A surface that mixes hydrophobic side chains with arginines and lysines poses a chemical problem: a binder must cover the oily groups without leaving nearby charges and backbone atoms deprived of polar partners. The site considered here, on a PAS domain-containing protein from Bacillota, is such a surface, and the binder is a nanobody.

Target sequence: MAEVMKAIPFTQFSMEMRSGKIIDIDDGFTELLGYTEDDFEAGIVFKQFVPSVEYEEVITELREKFIDKRYVSYVQEFVAKDGKPLKVVAFYKIENKLLAGHRVIKVSAAVIE

Starting nanobody: QLQLVESGGGLVQPGGSLRLSCEASGFTFRSYDMGWYRQAPGKQRELVAFIRPGGLPDYADSVKGRFTISRDNAKNTVYLQMNSLRPEDTAIYYCAKLAMFILDDDPDDYDYWGKGTPVTVSS

The two are predicted to dock like this:
Amino acid sequence: MAEVMKAIPFTQFSMEMRSGKIIDIDDGFTELLGYTEDDFEAGIVFKQFVPSVEYEEVITELREKFIDKRYVSYVQEFVAKDGKPLKVVAFYKIENKLLAGHRVIKVSAAVIE
Amino acid sequence: QLQLVESGGGLVQPGGSLRLSCEASGFTFRSYDMGWYRQAPGKQRELVAFIRPGGLPDYADSVKGRFTISRDNAKNTVYLQMNSLRPEDTAIYYCAKLAMFILDDDPDDYDYWGKGTPVTVSS
């Protein structure tokens, strides 16, 4: 590209498909959502950073979108540990490998305000 | 009562083919991901293929191109066509009902396996 692209706040993480337990994070996860390394060691689940009023809808929409696809996107809200809302476009991919006997979803999310 | 009954295993020479079948009952088959695991003696169980309710398949790298998973929602049956079999494919193969994508606190969402069907690939 001829121009320097503006950096977009972004995170990638992985979660166990059934439980939503977060099993891999990047620096962006901590920077954007405010969870510490100690929080990660104690355990973080997907439900913790999705607004409770939207959670059932988000899960329902993701299940429906995944019926005939392995990659889906969804515009949604994450909530940081301190309660700050983040509007994101999230891309979800069901991985075709097991991690410790579990199916894994890789999530890539970009803040869109 | 939930039940998964595998069949089609057996002894086959290297390079041969087998077709495994799994008849399911006791749950809404068409709504669940279904899969095939295998376990060789002394090794951990590994997922070799799974198939979405709408029929989109996925495979472990070790079997991609040789195995084909399919389902017939009208017959509540899932299949595994295994071609170009190798000695390292020797294992007990288990049909599985796979837990649904991110379900809260539903005890019926645990993975469930059948009793398995043995496959031996040797000369």
């Amino acid at each position: 590209m001829a121009e320097v692209m503006k950096a977009i706040p972004f995170t990638q993480f992985s979660m166990e498909m059934r439980s939503g337990k977060i099993i891999d994070i990047d620096d962006g996860f901590t920077e954007l959502l405010g969870y510490t390394e100690d929080d990660f060691e104690a355990g973080i689940v997907f439900k913790q950073f999705v607004p409770s009023v939207e959670y059932e809808e988000v899960i329902t929409e993701l299940r429906e979108k995944f019926i005939d696809k392995r990659y889906v996107s969804y515009v949604q809200e994450f909530v940081a540990k301190d309660g700050k809302p983040l509007k994101v476009v999230a891309f979800y991919k069901i991985e075709n490998k097991l991690l410790a006997g579990h199916r894994v979803i890789k999530v890539s999310a970009a803040v869109i305000e | 009562q939930l039940q998964l009954v595998e069949s089609g295993g057996g002894l086959v020479q290297p390079g041969g083919s087998l077709r495994l079948s799994c008849e399911a009952s006791g749950f809404t088959f068409r709504s669940y991901d279904m899969g095939w695991y295998r376990q060789a003696p002394g090794k951990q169980r590994e997922l070799v293929a799974f198939i979405r309710p709408g029929g989109l398949p996925d495979y472990a790298d070790s079997v991609k191109g040789r195995f084909t998973i399919s389902r017939d929602n009208a017959k509540n049956t899932v299949y595994l066509q295994m071609n170009s079999l190798r000695p390292e494919d020797t294992a007990i193969y288990y049909c599985a009902k796979l837990a649904m994508f991110i379900l809260d606190d539903d005890p019926d969402d645990y993975d469930y396996w059948g009793k398995g069907t043995p496959v031996t690939v040797s000369s």

Residues are numbered sequentially along each chain, not by an antibody scheme. Every structure is computed, and every verdict on binding is a prediction drawn from a modelled interface rather than a measurement.

At the outset, the nanobody's CDR3 loop lays F101 and I102 against a patch that includes target M15, M17, I59 and F66, while CDR2 meets target K69 and R70. Each candidate alters the working design, the best nanobody so far.

The first candidate carries D58G in CDR2, where the aspartate forms a salt bridge with target R70 and rests against target N96. The result is a large predicted gain, and D58G enters the working design. Glycine hardly touches the target, but neighboring binder Y59 now makes backbone-to-backbone hydrogen bonds with target N96 and L98. Removing the side chain probably lets the backbones approach, which appears to be worth more than the salt bridge.

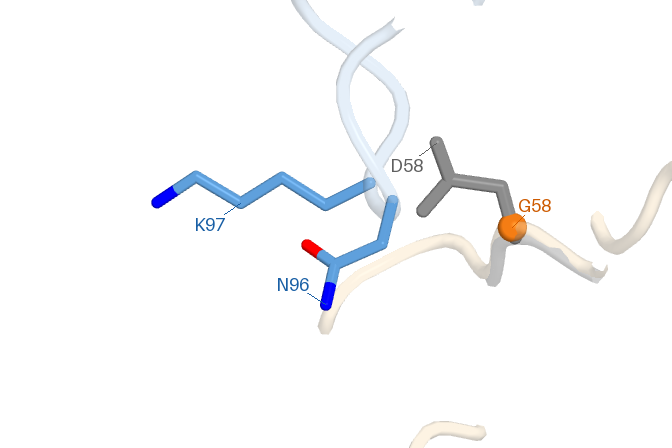
D58G near target N96 and K97, with the old binder laid onto the new pose, the old side chain in gray, the new residue in orange and target residues in blue. These views use one predicted model apiece and draw its polar contacts as dashes; a bond that most other predictions lack is treated as absent in the text.

M100I replaces a CDR3 methionine that only grazes target R18. Predicted affinity is about the same, so methionine stays. Isoleucine contacts target M17 and R63, but binder I102 loses its backbone hydrogen bond with M17, and the changes may cancel.

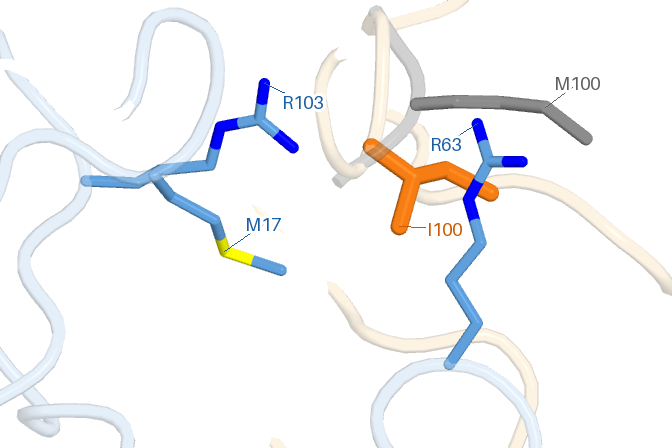
M100I with target M17, R63 and R103.

R52F/P53M alters adjacent CDR2 residues. The arginine lies against target M17 and I94 and hydrogen-bonds to the backbone of target F66, while the proline just reaches target I67. This candidate scores below the working design and is dropped. F52 retains I94 and M53 meets I67, but the bond to F66 disappears, as does that from binder P57 to target R70. Lost polar contacts are a plausible cause, although the pair alone cannot show which substitution is responsible.

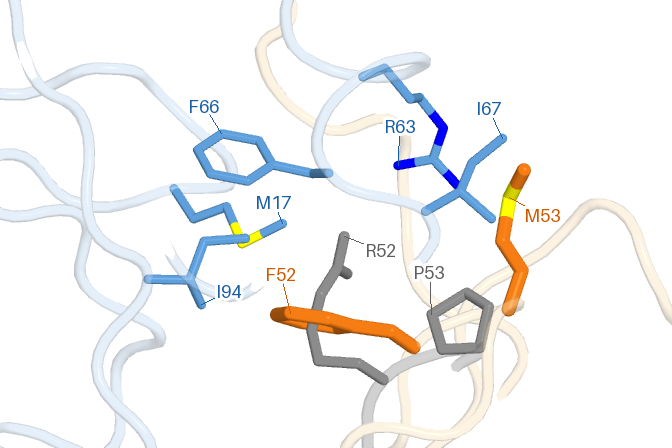
R52F/P53M with target M17, F66, I67 and I94.

F50K puts lysine in place of a CDR2 phenylalanine resting on target L98 and R103. A large predicted loss follows, and F50 is retained. The variant cannot be placed reliably on the target, so its contacts are unknown. Exchanging an aromatic surface for a positive charge beside an arginine is probably unfavorable.

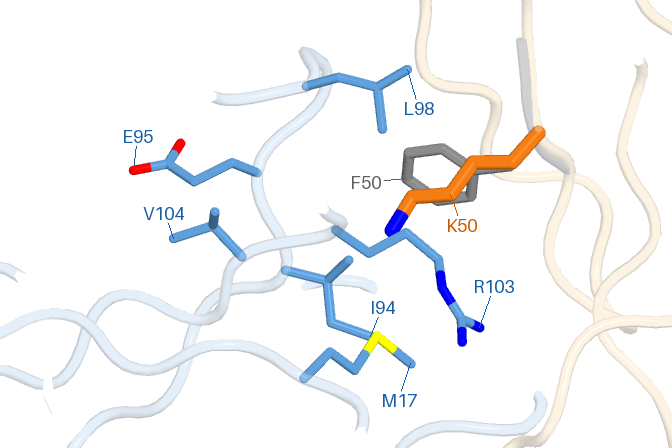
F50K laid onto the earlier design's pose, near target I94, L98 and R103.

L56Q/I102F spans two loops. In CDR2 the leucine touches target K69 and R70; in CDR3 the isoleucine touches target I59 and pairs its backbone with target M17 and R18. The prediction hardly moves, and neither substitution is kept. Q56 retains R70, while F102 keeps the R18 bond and makes a backbone hydrogen bond to target Y55. Added packing by binder P53 and M100 may offset the contacts given up.

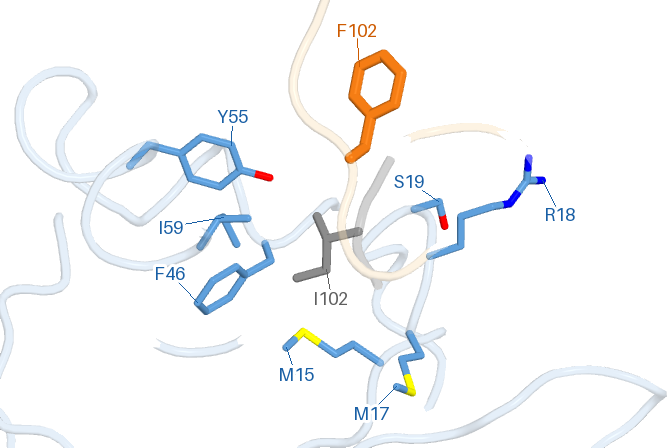
I102F with target M17, R18, Y55 and I59.

G54S adds a small side chain to a CDR2 glycine whose backbone bonds with that of target I67. The candidate scores level with the working design, which stands. Serine only brushes target I67 and D68, but a new hydrogen bond from the backbone of binder M100 to target R63 may compensate.

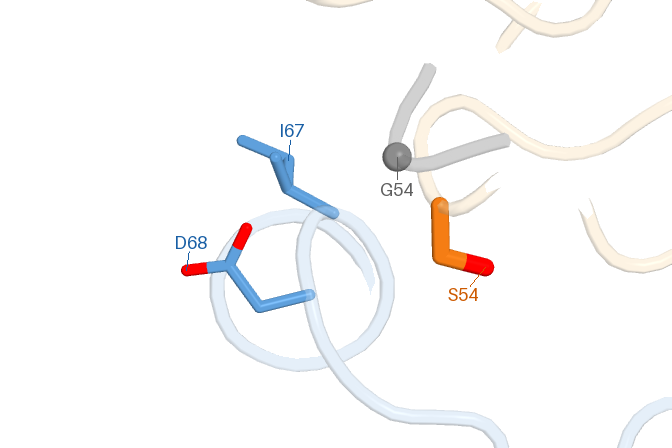
G54S beside target I67 and D68.

L103W enlarges a CDR3 residue that pairs its backbone with target R18. There is no clear predicted gain or loss, and the substitution is set aside. Tryptophan leans on target R63 and gives up the backbone bond, apparently an even exchange.

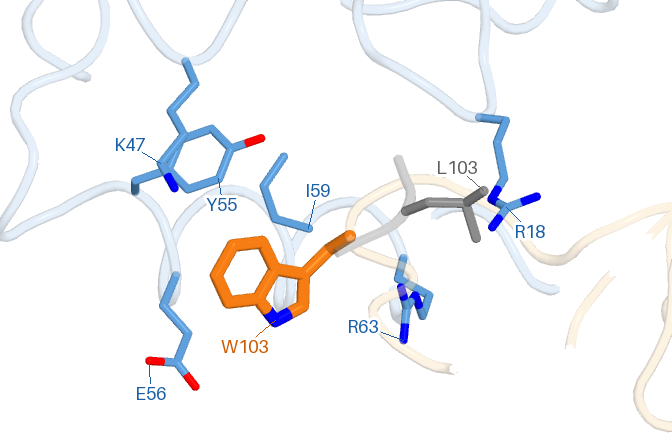
L103W with target R18, Y55, E56 and R63.

R52F now appears alone, replacing the arginine that contacts target M17, I94 and the F66 backbone. Predicted affinity is lower, so arginine stays. The ring keeps only I94 and cannot donate a hydrogen bond. That loss, along with disturbed CDR3 contacts, seems to outweigh any relief from removing a positive charge near target R103. The earlier decline therefore need not be blamed on P53M.

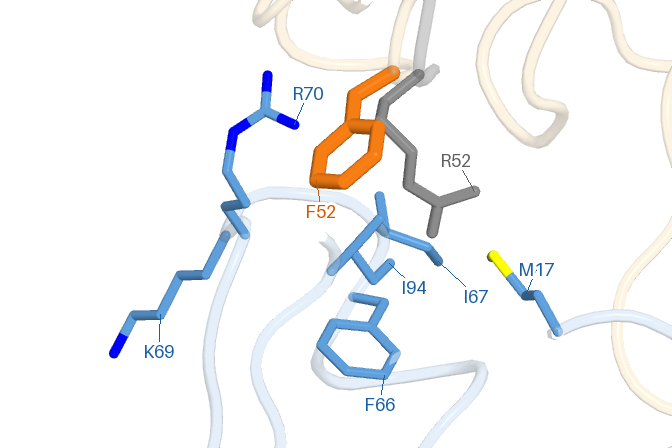
R52F with target M17, F66, K69 and I94.

L56I exchanges the leucine lying on target K69 and R70 for its isomer. Predicted affinity holds steady, and the working design is unchanged. Like glutamine before it, isoleucine keeps only R70, suggesting that leucine's contact with K69 is dispensable.

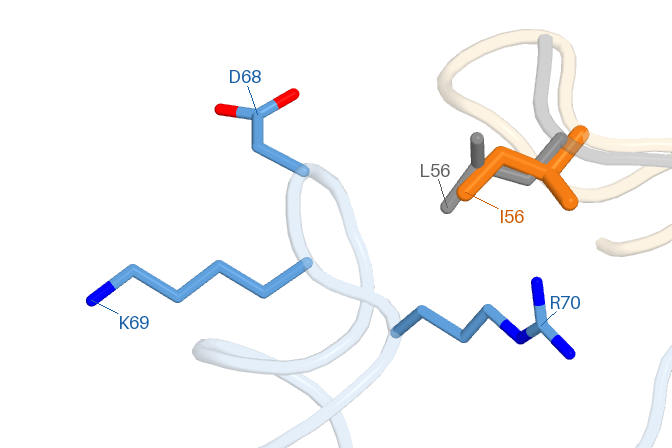
L56I beside target D68, K69 and R70.

R52T/G58L shortens the residue bonded to the target F66 backbone and enlarges the glycine that skims target N96 and K97. The pair brings a predicted loss and is discarded. Threonine bonds to the backbone of target I67 instead, and leucine contacts target R70 and I94, but binder Y59 loses its backbone pairing. This fits the idea that a side chain at 58 holds the backbones apart, though R52T may also contribute.

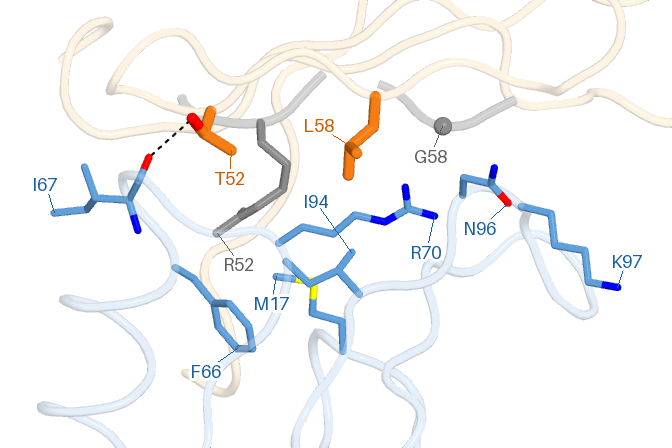
R52T/G58L with target F66, I67, R70, I94 and N96.

L103R places a charge at the CDR3 position whose backbone pairs with target R18. It scores above the working design and is carried forward. The new binder arginine preserves that bond, forms a salt bridge with target E56 and lies against target R63 despite their like charges. The salt bridge is a possible contributor, but its presence does not establish that it causes the gain.

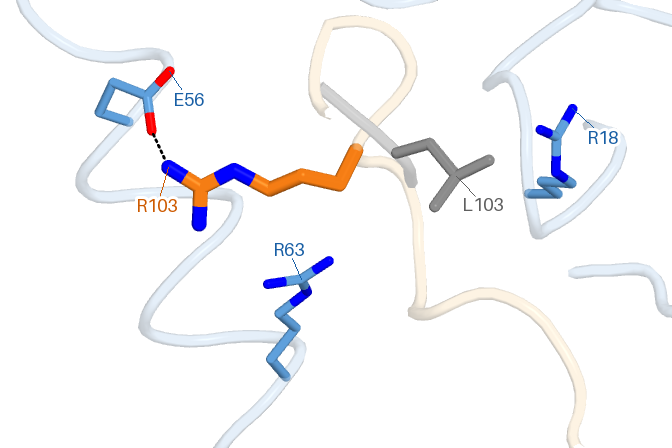
L103R with target R18, E56 and R63.

S31R changes a CDR1 serine that has no persistent contact with the target. The predicted effect is neutral, and serine remains. Arginine finds no steady partner either, probably because the position lies outside the interface.

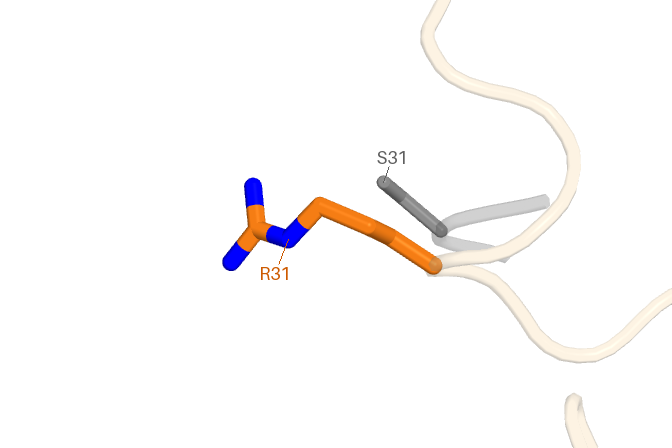
S31R, with no target residue close enough to be drawn.

R103A trims the binder arginine that contacts target E56, R63 and the R18 backbone. Predicted affinity is essentially unchanged, and the working design keeps arginine. Alanine retains only the backbone bond, so the salt bridge appears dispensable. New contacts by binder F101, I102 and D104 may compensate, but the contacts do not fully explain the earlier gain over leucine.

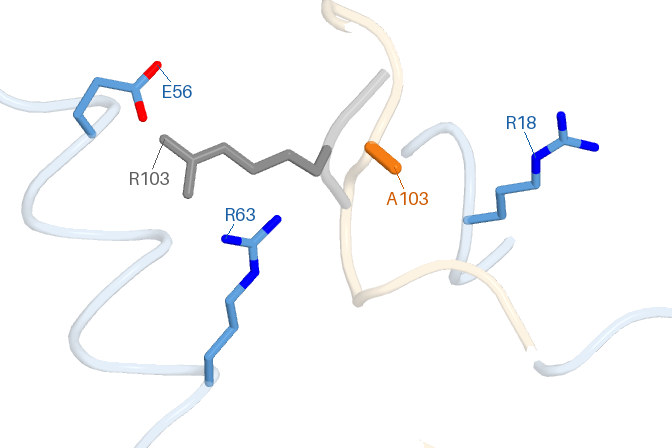
Binder R103A with target R18, E56 and R63.

D33W/Y59Q replaces the CDR1 aspartate that forms a salt bridge with target R103 and the CDR2 tyrosine whose backbone pairs with target N96 and L98. The candidate scores far below the working design and is rejected. No dependable complex emerges. Putting a bulky ring in place of the arginine's charge partner is a likely cause, but its effect cannot be separated from that of Y59Q.

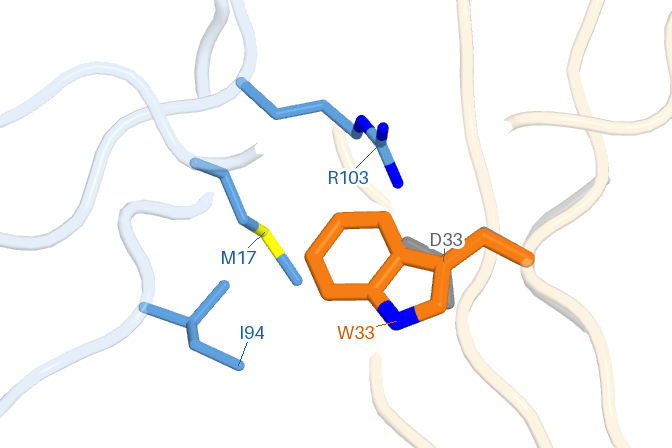
D33W laid onto the earlier design's pose, near target M17, I94 and R103.

R52Q/L56F changes the arginine that contacts target M17, I94 and the F66 backbone, along with the leucine on target K69 and R70. Predicted affinity is higher, and both substitutions are adopted. Glutamine keeps I94 and hydrogen-bonds to the backbones of F66 and K69, while phenylalanine covers K69 and R70. A neutral donor plausibly preserves arginine's bonding without repelling target R103, although neither substitution is tested alone.

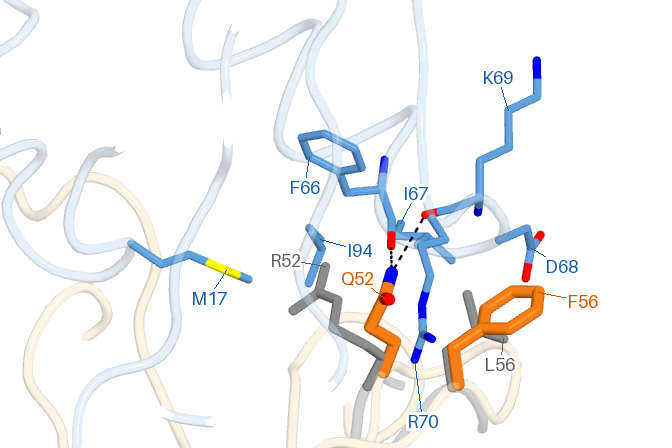
R52Q/L56F with target F66, K69, R70 and I94.

F50W/A99D enlarges the ring seated on target I94, L98 and R103, and adds a charge to a CDR3 residue whose backbone bonds to that same arginine. The outcome is a predicted loss, so neither is kept. D99 preserves the backbone bond but gains no salt bridge. Tryptophan leaves I94 and reaches target N96 and K97, while binder Y59 loses its bond with target L98. The larger ring may crowd this loop, though aspartate could carry its own cost.

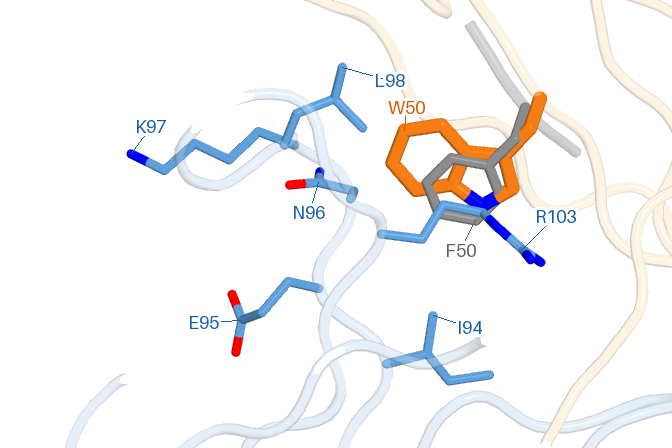
F50W with target I94, N96, K97, L98 and R103.

The best design overall is R52Q/L56F/D58G/L103R, with a confidently modelled interface and a predicted affinity far above that of the starting nanobody.

Final sequence: QLQLVESGGGLVQPGGSLRLSCEASGFTFRSYDMGWYRQAPGKQRELVAFIQPGGFPGYADSVKGRFTISRDNAKNTVYLQMNSLRPEDTAIYYCAKLAMFIRDDDPDDYDYWGKGTPVTVSS

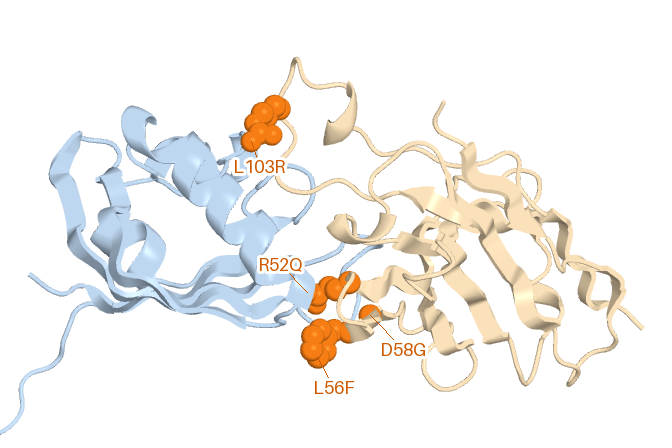
The final complex, with the target in pale blue, the binder in pale orange and side chains that differ from the start as orange spheres.

Against this target, the predictions favor hydrophobic anchors supported by backbone hydrogen bonds. In CDR3, binder F101 sits among target M15, F46, I59, L62 and I105, and binder M100 covers target M17 and F66. Binder F50 rests on target I94, L98 and R103. Around them, binder D33, D61, D109 and D111 pair with target R103, K97, R63 and R18, respectively, although neither these aspartates nor F101 is tested individually.

In CDR2, the predictions favor glycine at 58, apparently so that Y59 can pair with the target backbone, and a side chain at 52 that can donate a hydrogen bond to the backbone of target F66. Glutamine there, together with phenylalanine at 56, fares best. Binder positions 31, 54, 56, 100 and 102 tolerate the alternatives tried, and at 103 alanine does about as well as arginine. The changes to avoid are lysine at 50 and phenylalanine at 52 and, on the weaker evidence of paired substitutions, added bulk at 50 or 58 and replacement of D33 and Y59.